# A nanobody interface on the phosphocarrier protein NPr

The target is NPr, a small phosphocarrier protein from Gammaproteobacteria. The site is a mostly helical face, with neighboring loops and one strand residue, that mixes hydrophobic, polar and charged side chains.

Target sequence: MHAEDTFLIQNKLGLHARAATVLAQLALQFDAKITLYQDDKEAEGDSVLALMLLESSQGKEVRVVCEGPDADAALTAIGELIAQRFHEQE

Starting nanobody (VHH): EVQLVESGGGLVQAGGSLRLFCAASGFTISGYDISWLRQAPGKRREWVALILTDGFALYADSVKDRFTISRDNAKNTVSLQMNSLKPEDTAIYFCARFDLNYEGSNIKASLYWGQGTQVTVSS

Predicted complex (target, then binder):
């Protein structure tokens, strides 16, 4: 199963250490291979360091690709996390 | 010794409610993000809910508005309140602790699992 979408990073600090950790933790919940793409970079969704190295910041778009039995559920959950600004006030 | 022990499972009729507990021993649960997952007979394990250390909660679409995850740091527990239960909610429910392991230039994420508690919802 394949699911993908592009999301706008809305929190002020972007994919910094806390946000990357929350995303990686959420990605681990699903039976799916999750990969994030930005520009010419890619990161495995369960790798905190790789996610931070995308250097994704507020206003940047990230393409999230999910493959596996849980691809749809994973994409939905990650999209919601991003839409909620990783639960950061700004 | 690190342990997570789930409790509160049982048999309930459709439309009913149950409250599950995840009790930590050997560590302070307030320092960790905690998730609930479930596995129905013949099905793969699926994510149910996640609560962050600051109390922010995320839910799978299938349980949104029916389930509530919360922390009780004084009791060293996380709980899952399950309302409006359906036969499809029948499963073994597990809580899990999120761990980060630093190995050289790599950060590996993993989940530490409890033993599970059975929830059976009859029609």
């Amino acid at each position: 199963m394949h699911a993908e979408d592009t999301f706008l990073i809305q929190n002020k600090l972007g994919l910094h250490a806390r946000a990357a950790t929350v995303l990686a933790q959420l990605a681990l919940q699903f039976d799916a291979k999750i990969t994030l793409y930005q520009d010419d970079k890619e990161a495995e969704g369960d790798s905190v360091l790789a996610l931070m190295l995308l250097e994704s910041s507020q206003g940047k778009e990230v393409r999230v690709v999910c493959e596996g039995p849980d691809a749809d559920a994973a994409l939905t959950a990650i999209g919601e996390l991003i839409a909620q600004r990783f639960h950061e006030q700004e | 010794e690190v342990q997570l022990v789930e409790s509160g499972g049982g048999l309930v009729q459709a439309g009913g409610s149950l409250r599950l507990f995840c009790a930590a021993s050997g560590f302070t649960i307030s320092g960790y993000d905690i998730s609930w997952l479930r596995q129905a007979p013949g099905k793969r394990r699926e994510w149910v809910a996640l609560i962050l250390t600051d109390g922010f909660a995320l839910y799978a679409d299938s349980v949104k508005d029916r389930f509530t995850i919360s922390r009780d740091n004084a009791k060293n527990t996380v709980s899952l309140q399950m309302n409006s239960l359906k036969p499809e909610d029948t499963a073994i429910y597990f809580c899990a602790r999120f761990d980060l392991n630093y190995e050289g230039s790599n950060i590996k994420a993993s989940l530490y699992w409890g033993q599970g508690t059975q929830v059976t919802v009859s029609s």

All structures and binding outcomes here come from computation, and none has been measured. Residues are numbered sequentially along each chain, without an antibody numbering scheme. Every swap is in the nanobody, and each candidate is built from and compared with the current lead, initially the starting design.

## The CDR loops and the helical face

The first candidate is Asn106Gln, in CDR3, where the asparagine only grazes target Ser47. The swap is predicted to be neutral and is not kept. The longer glutamine brushes target Ser47 and Leu49, probably too lightly to matter.

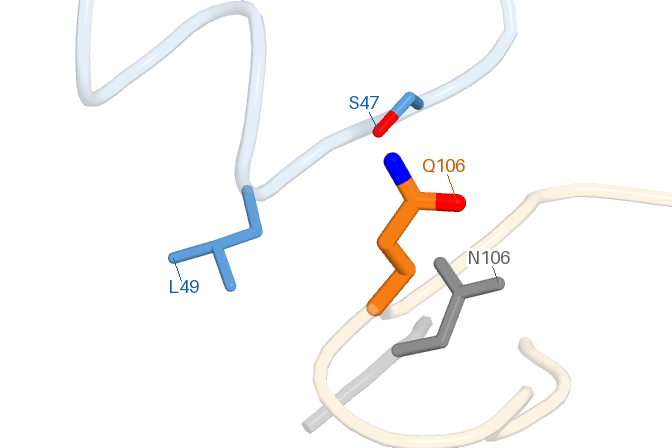
Asn106Gln beside target Ser47 and Leu49, with the old side chain gray, the new one orange and target residues blue. The close-ups each come from a single predicted structure, whose polar contacts are dashed; a bond that most other predictions lack is treated as absent in the text.

Ser35Gly + Leu52Ala shortens two side chains. Ser35 in CDR1 hydrogen-bonds to target Gln29, and Leu52 in CDR2 rests against target Val22. Computed binding goes down sharply, and the nanobody has no reliable placement. Glycine lacks the hydroxyl and alanine offers much less hydrophobic surface, so either loss could be responsible.

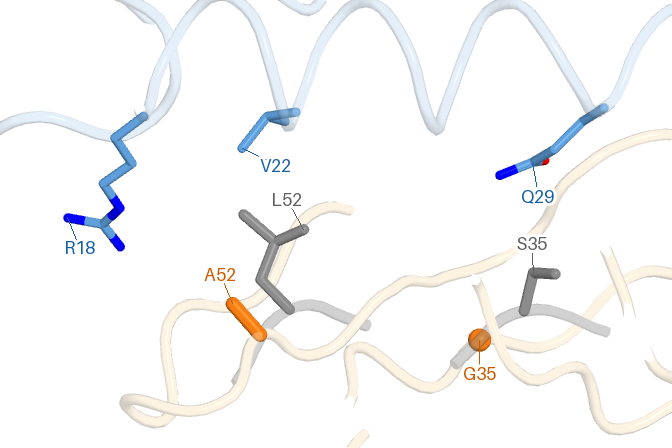
Ser35Gly and Leu52Ala with target Arg18, Val22 and Gln29.

Leu58Asp changes a CDR2 leucine in light contact with target Leu26, Leu81 and Gln84. This candidate ranks worse, and its bound position is uncertain. A carboxylate near two leucines would likely shed water without finding a compensating partner.

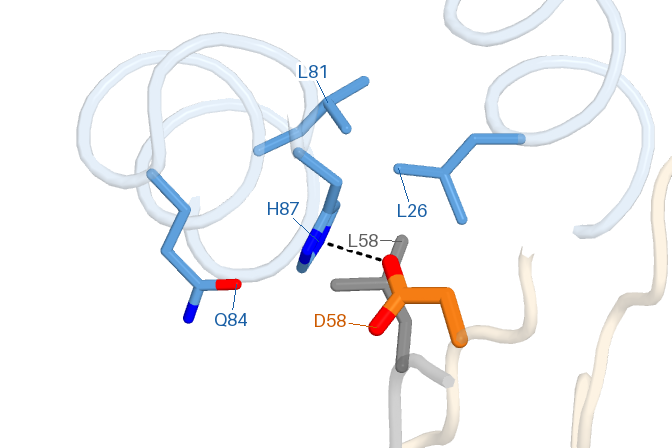
Leu58Asp near target Leu26, Leu81, Gln84 and His87.

Next comes Phe56Gln + Ile107Trp. Phe56 in CDR2 lies against target His87, and Ile107 in CDR3 against target Val48. The calculation strongly disfavors the pair and gives no dependable complex. Losing the aromatic contact may hurt, as may fitting a bulky indole beside the valine, but the effects cannot be separated.

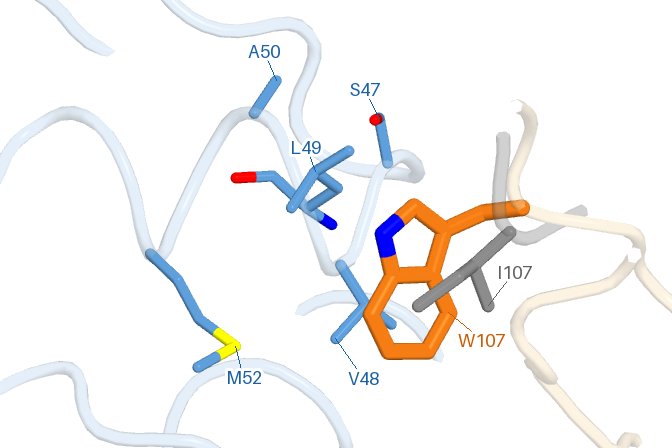
Ile107Trp laid onto the earlier design's pose, near target Ser47, Val48 and Leu49.

In Asp33Ser + Ala109Pro, the CDR1 aspartate starts against target Gln25 and the CDR3 alanine against target Leu28. The pair is predicted to be beneficial, and both swaps enter the current lead. Ser33 now hydrogen-bonds to target Gln25, while Pro109 covers target Ala24, Gln25 and Leu28. A small hydroxyl may suit the glutamine's amide better than a charge does, and proline's ring may add nonpolar contact while stiffening the loop. This comparison alone cannot divide the credit.

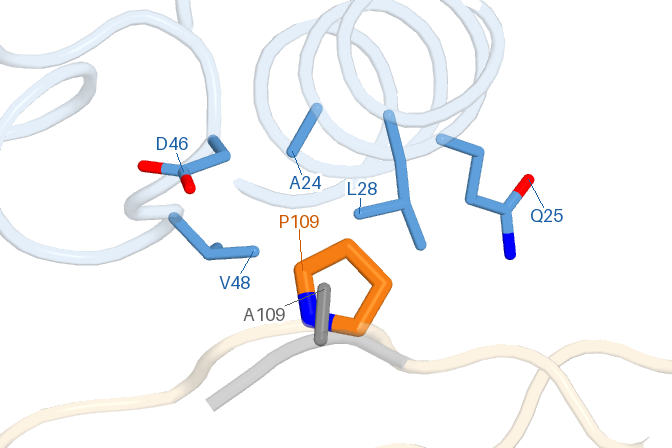
Ala109Pro with target Ala24, Gln25, Leu28, Asp46 and Val48.

Ser35Arg replaces the CDR1 serine that bonds to target Gln29. The modelled interaction gets much weaker, with no well-defined binding geometry. Arginine can also donate hydrogen bonds, but it is probably too long for a space that serine fits.

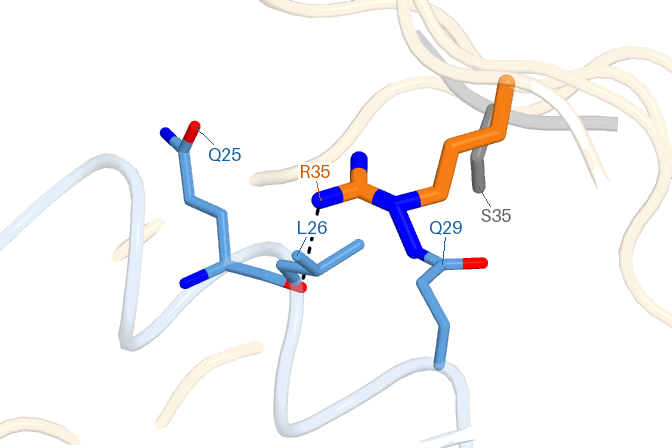
Ser35Arg beside target Gln25, Leu26 and Gln29.

## CDR3 along target Glu44 to Leu49, and Leu58 in CDR2

Ile107Val trims one carbon from a residue that, in the current lead, meets target Val48 through both its side chain and a hydrogen bond between backbones. The candidate ranks about the same, so isoleucine stays. Valine loses the side-chain contact but keeps the backbone bond, which suggests that the bond matters more.

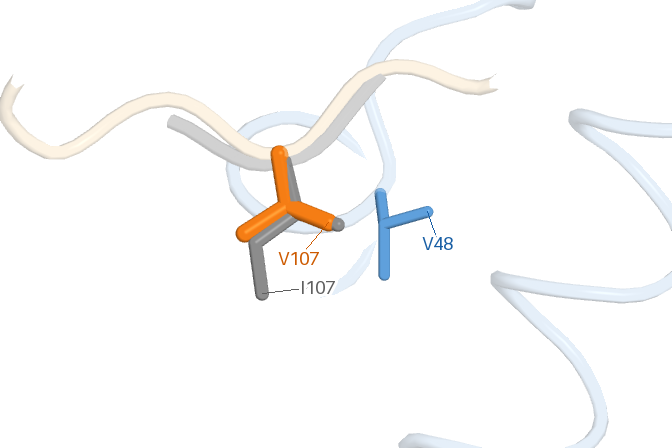
Ile107Val next to target Val48.

Lys108His alters a lysine that forms a salt bridge with target Glu44 and lies along target Asp46 and Ser47. Computed binding is essentially unchanged, and lysine is retained. Histidine keeps only a faint contact with Asp46. The lost salt bridge may be worth little, as is common for ion pairs that compete with water.

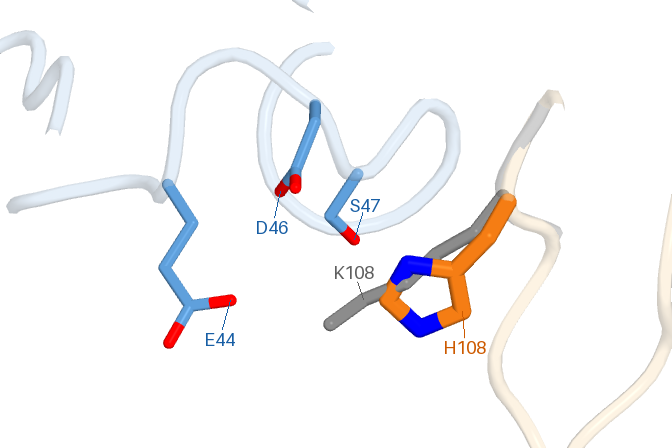
Lys108His with target Glu44, Asp46 and Ser47.

Leu58Lys + Lys108Leu adds a charge in CDR2 and removes one in CDR3. Leu58 sits against target Leu26 in the current lead, and Lys108 pairs with target Glu44. The combination is predicted to be strongly deleterious, and no trustworthy arrangement emerges. Since histidine is tolerated at 108, suspicion falls on the charge at 58, although leucine at 108 could carry its own cost.

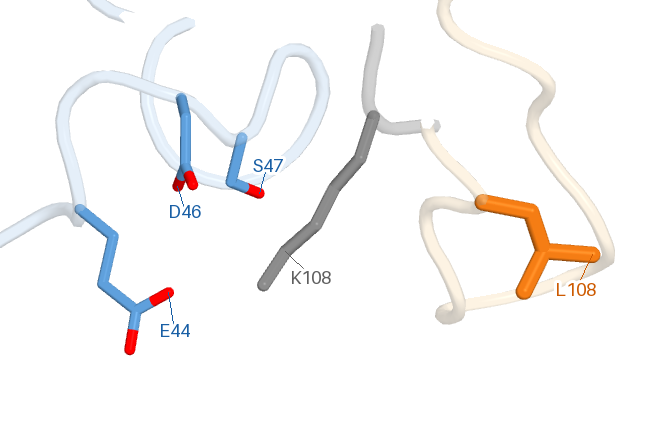
Lys108Leu laid onto the earlier design's pose, beside target Glu44, Asp46 and Ser47.

Ser105Ile enlarges a CDR3 residue that just reaches target Leu49. The calculation shows no real preference, and the current lead stands. Isoleucine does settle against the leucine, so an added hydrophobic contact need not improve predicted binding. The contacts do not explain why.

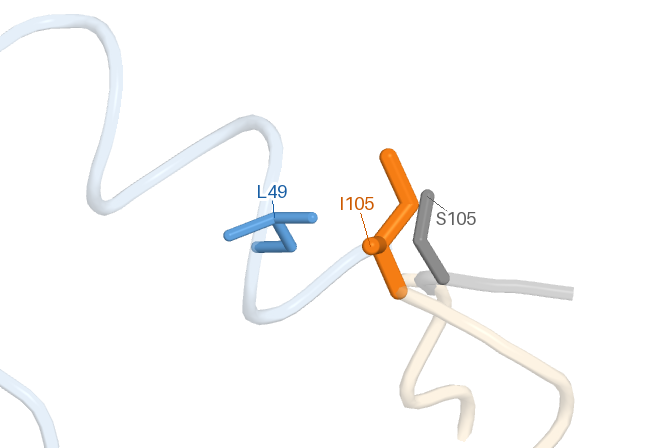
Ser105Ile beside target Leu49.

## Around the target helix from Val22 to Gln29

Leu52Lys + Phe98Trp changes the CDR2 leucine on target Val22 and the CDR3 phenylalanine that spans target Gln25, Leu28 and Gln29. The candidate ranks far worse and cannot be placed with confidence. Lysine brings charge to a hydrophobic contact, and tryptophan may crowd the helix. Either could account for the drop.

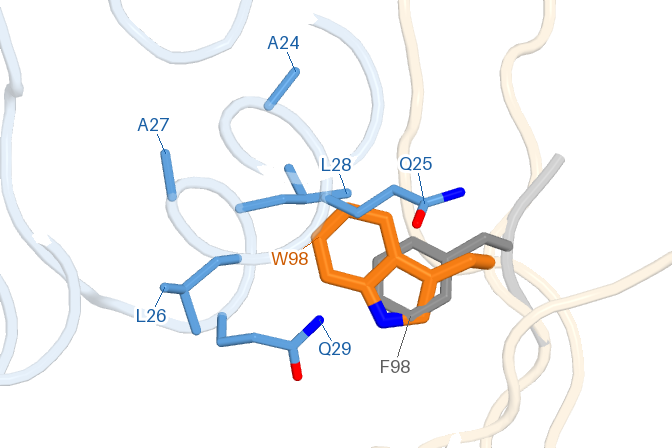
Phe98Trp laid onto the earlier design's pose, along target Ala24 to Gln29.

Leu58Lys now appears alone, replacing the leucine that touches target Leu26. Computed binding falls steeply, again without a settled complex. This swap is therefore enough to explain the result of Leu58Lys + Lys108Leu. With aspartate and lysine both disfavored, position 58 appears to need a nonpolar side chain facing the target's leucines.

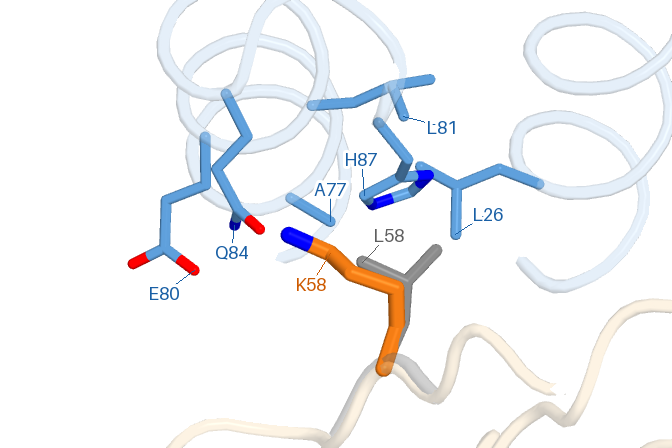
Leu58Lys laid onto the earlier design's pose, near target Leu26, Glu80 and Leu81.

Phe98Met exchanges the ring lying over target Gln25, Leu28 and Gln29 for a flexible thioether chain. The modelled interaction gets much stronger, and this candidate becomes the current lead. Met98 keeps the contacts with Gln25 and Leu28 and gives up Gln29. Elsewhere in CDR3, Asn106 now lies against target Leu49 and hydrogen-bonds to its backbone. Methionine plausibly adapts to the helix better than a rigid ring, letting the rest of the loop settle.

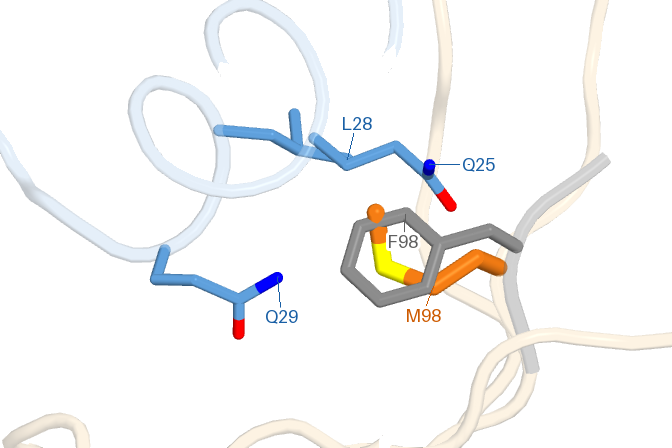
Phe98Met with target Gln25, Leu28 and Gln29.

Ser35Gln + Pro109Trp enlarges the serine bonded to target Gln29 and the proline seated on target Ala24, Gln25 and Leu28. The pair is heavily disfavored by the calculation, which leaves the binding mode unresolved. Crowding at either position is plausible, and tryptophan also removes proline's backbone constraint.

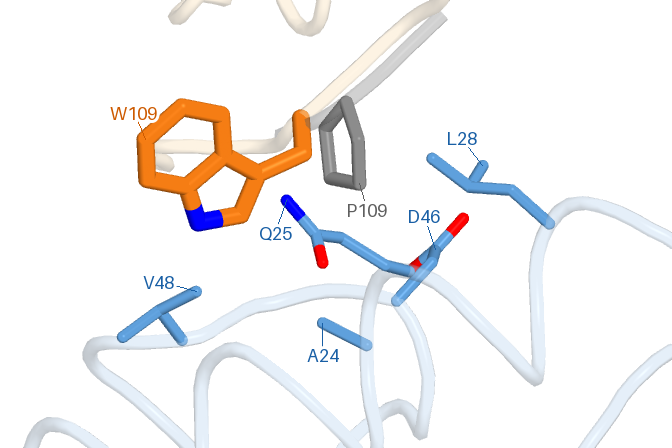
Pro109Trp among target Ala24, Gln25, Leu28, Asp46 and Val48.

## CDR3 and CDR2 across the site

In Ile107Leu + Ser110Gly, the isoleucine holds target Val48 by backbone bond and side chain, while the serine only skims target Leu28. Computed binding goes down. Leu107 loses Val48 and merely brushes target Asp46, and Gly110 still skims Leu28. Binder Asn106 also lets go of target Leu49, and a salt bridge from framework Lys64 to target Glu80 disappears. Isoleucine and valine both branch at the beta carbon, which may support the backbone shape needed for the bond, but glycine's flexibility could equally unsettle the loop.

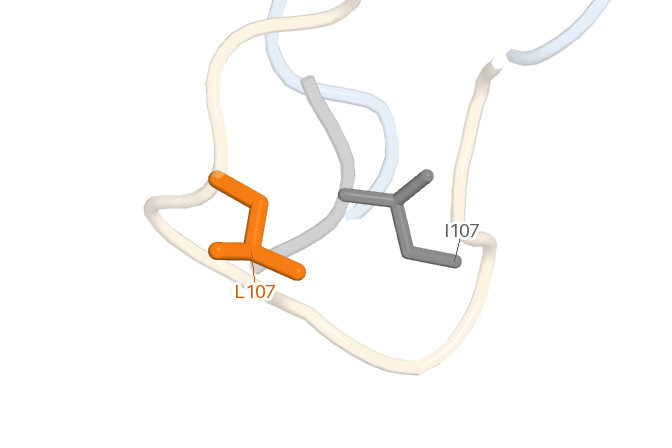
Ile107Leu with the old binder laid onto the new pose and no target residue close enough to be drawn.

Leu50Thr changes a CDR2 leucine that leans on target Gln25. The swap is predicted to be highly deleterious, and the nanobody finds no convincing position. Threonine is shorter, beta-branched and more polar, so it probably cannot cover the glutamine as leucine does.

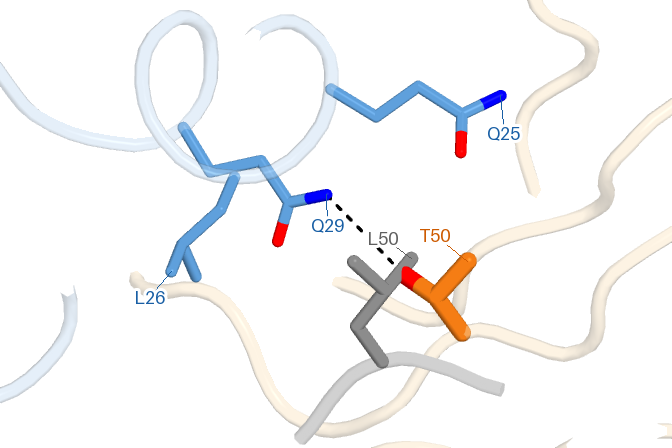
Leu50Thr beside target Gln25, Leu26 and Gln29.

Pro109Ala restores the starting residue where proline contacts target Ala24, Gln25 and Leu28. The modelled interaction gets weaker. Alanine makes only glancing contact with target Leu28 and Asp46, and binder Asn106 loses its hold on target Leu49. Because Ser33 remains, this candidate isolates a contribution from proline, likely through both direct packing and the shape of CDR3.

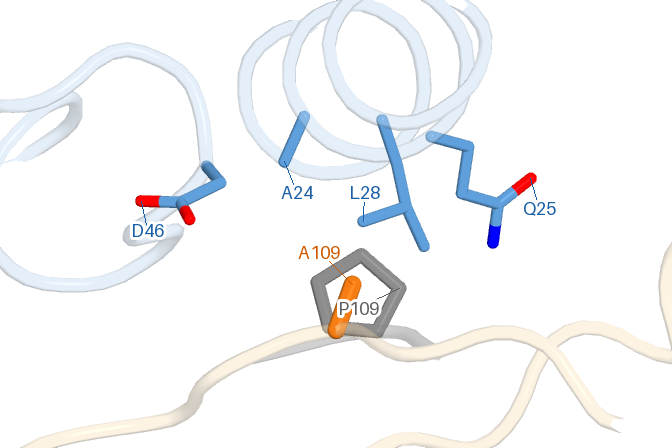
Pro109Ala with target Ala24, Gln25, Leu28 and Asp46.

Phe56Val + Met98Asp replaces the ring against target His87 and the methionine against target Gln25 and Leu28. The candidate ranks much worse, and the nanobody docks differently. Val56 has no consistent partner, while Asp98 touches target Ala17 and hydrogen-bonds to its backbone. A charge may be unwelcome beside Leu28, though the missing ring could also drive the shift.

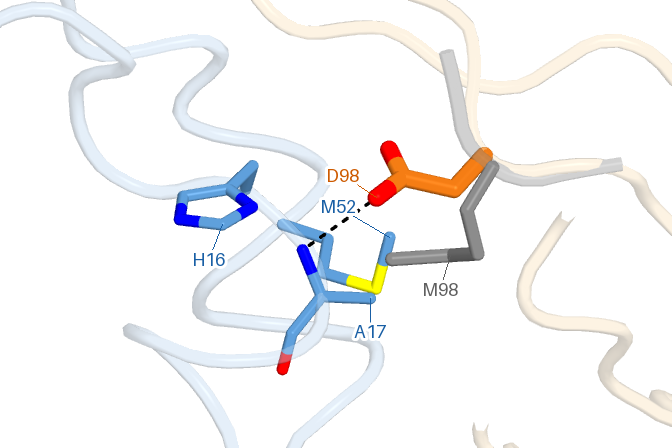
Met98Asp with the old binder laid onto the new pose, near target His16, Ala17 and Met52.

Leu50Ile substitutes an isomer for the leucine on target Gln25. The calculation strongly disfavors it. Ile50 only grazes target Gln25, Leu26 and Gln29, and binder Met98 loses target Leu28. New contacts elsewhere do not compensate: binder Trp47 meets target Ala77, binder Phe56 meets target Gln84, and binder Asp54 hydrogen-bonds to target His87. Threonine and isoleucine both branch near the backbone, so position 50 seems to depend on leucine's shape, with hydrophobicity alone insufficient.

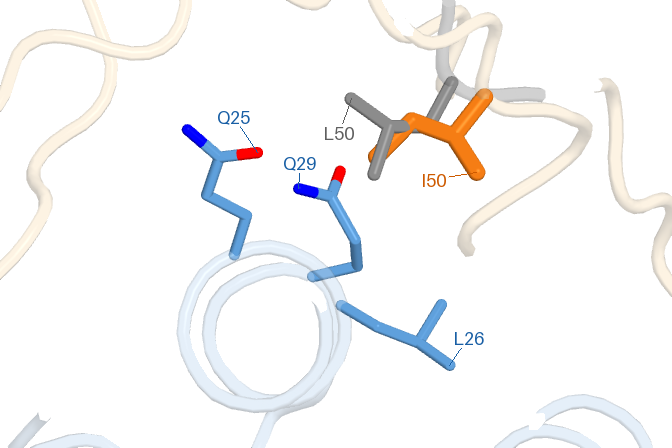
Leu50Ile beside target Gln25, Leu26 and Gln29.

## The whole interface

The best design overall carries Asp33Ser + Phe98Met + Ala109Pro. It ranks far better than the start, and its interface is predicted with moderate confidence.

Final nanobody: EVQLVESGGGLVQAGGSLRLFCAASGFTISGYSISWLRQAPGKRREWVALILTDGFALYADSVKDRFTISRDNAKNTVSLQMNSLKPEDTAIYFCARMDLNYEGSNIKPSLYWGQGTQVTVSS

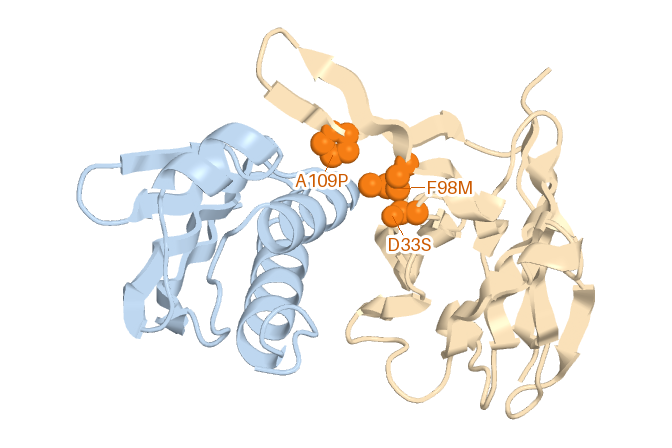
The final complex, with the target pale blue, the binder pale orange and side chains that differ from the start as orange spheres.

The predictions favor a close fit around target Gln25, Leu28 and Gln29. On the binder, this means flexible, nonpolar methionine at 98, proline at 109, leucine at 50 and a small hydrogen-bonding serine at 35. Ser33 also bonds to this helix, although its own contribution is never isolated. Nearby, binder position 58 favors leucine against target Leu26 and Leu81.

Binder Leu52 on target Val22 and binder Phe56 on target His87 look worth keeping, but that evidence comes only from paired swaps. Other modelled contacts go untested, including binder Trp47 across target Leu26, Gln29 and Phe30, and salt bridges from binder Arg44, Asp54 and Lys64 to target Asp70, Arg18 and Glu80, respectively.

Along target Val48 and Leu49, the predictions favor a CDR3 that keeps its hydrogen bonds to the target backbone, with isoleucine or valine at 107. Binder positions 105, 106 and 108 each tolerate the single swap tried, though all are tested before Met98 is in place.

The calculations argue against charge of either sign at binder position 58, beta-branching at 50, long side chains at 35 and loss of proline at 109. Less certainly, they also disfavor a larger ring or an acidic side chain at 98.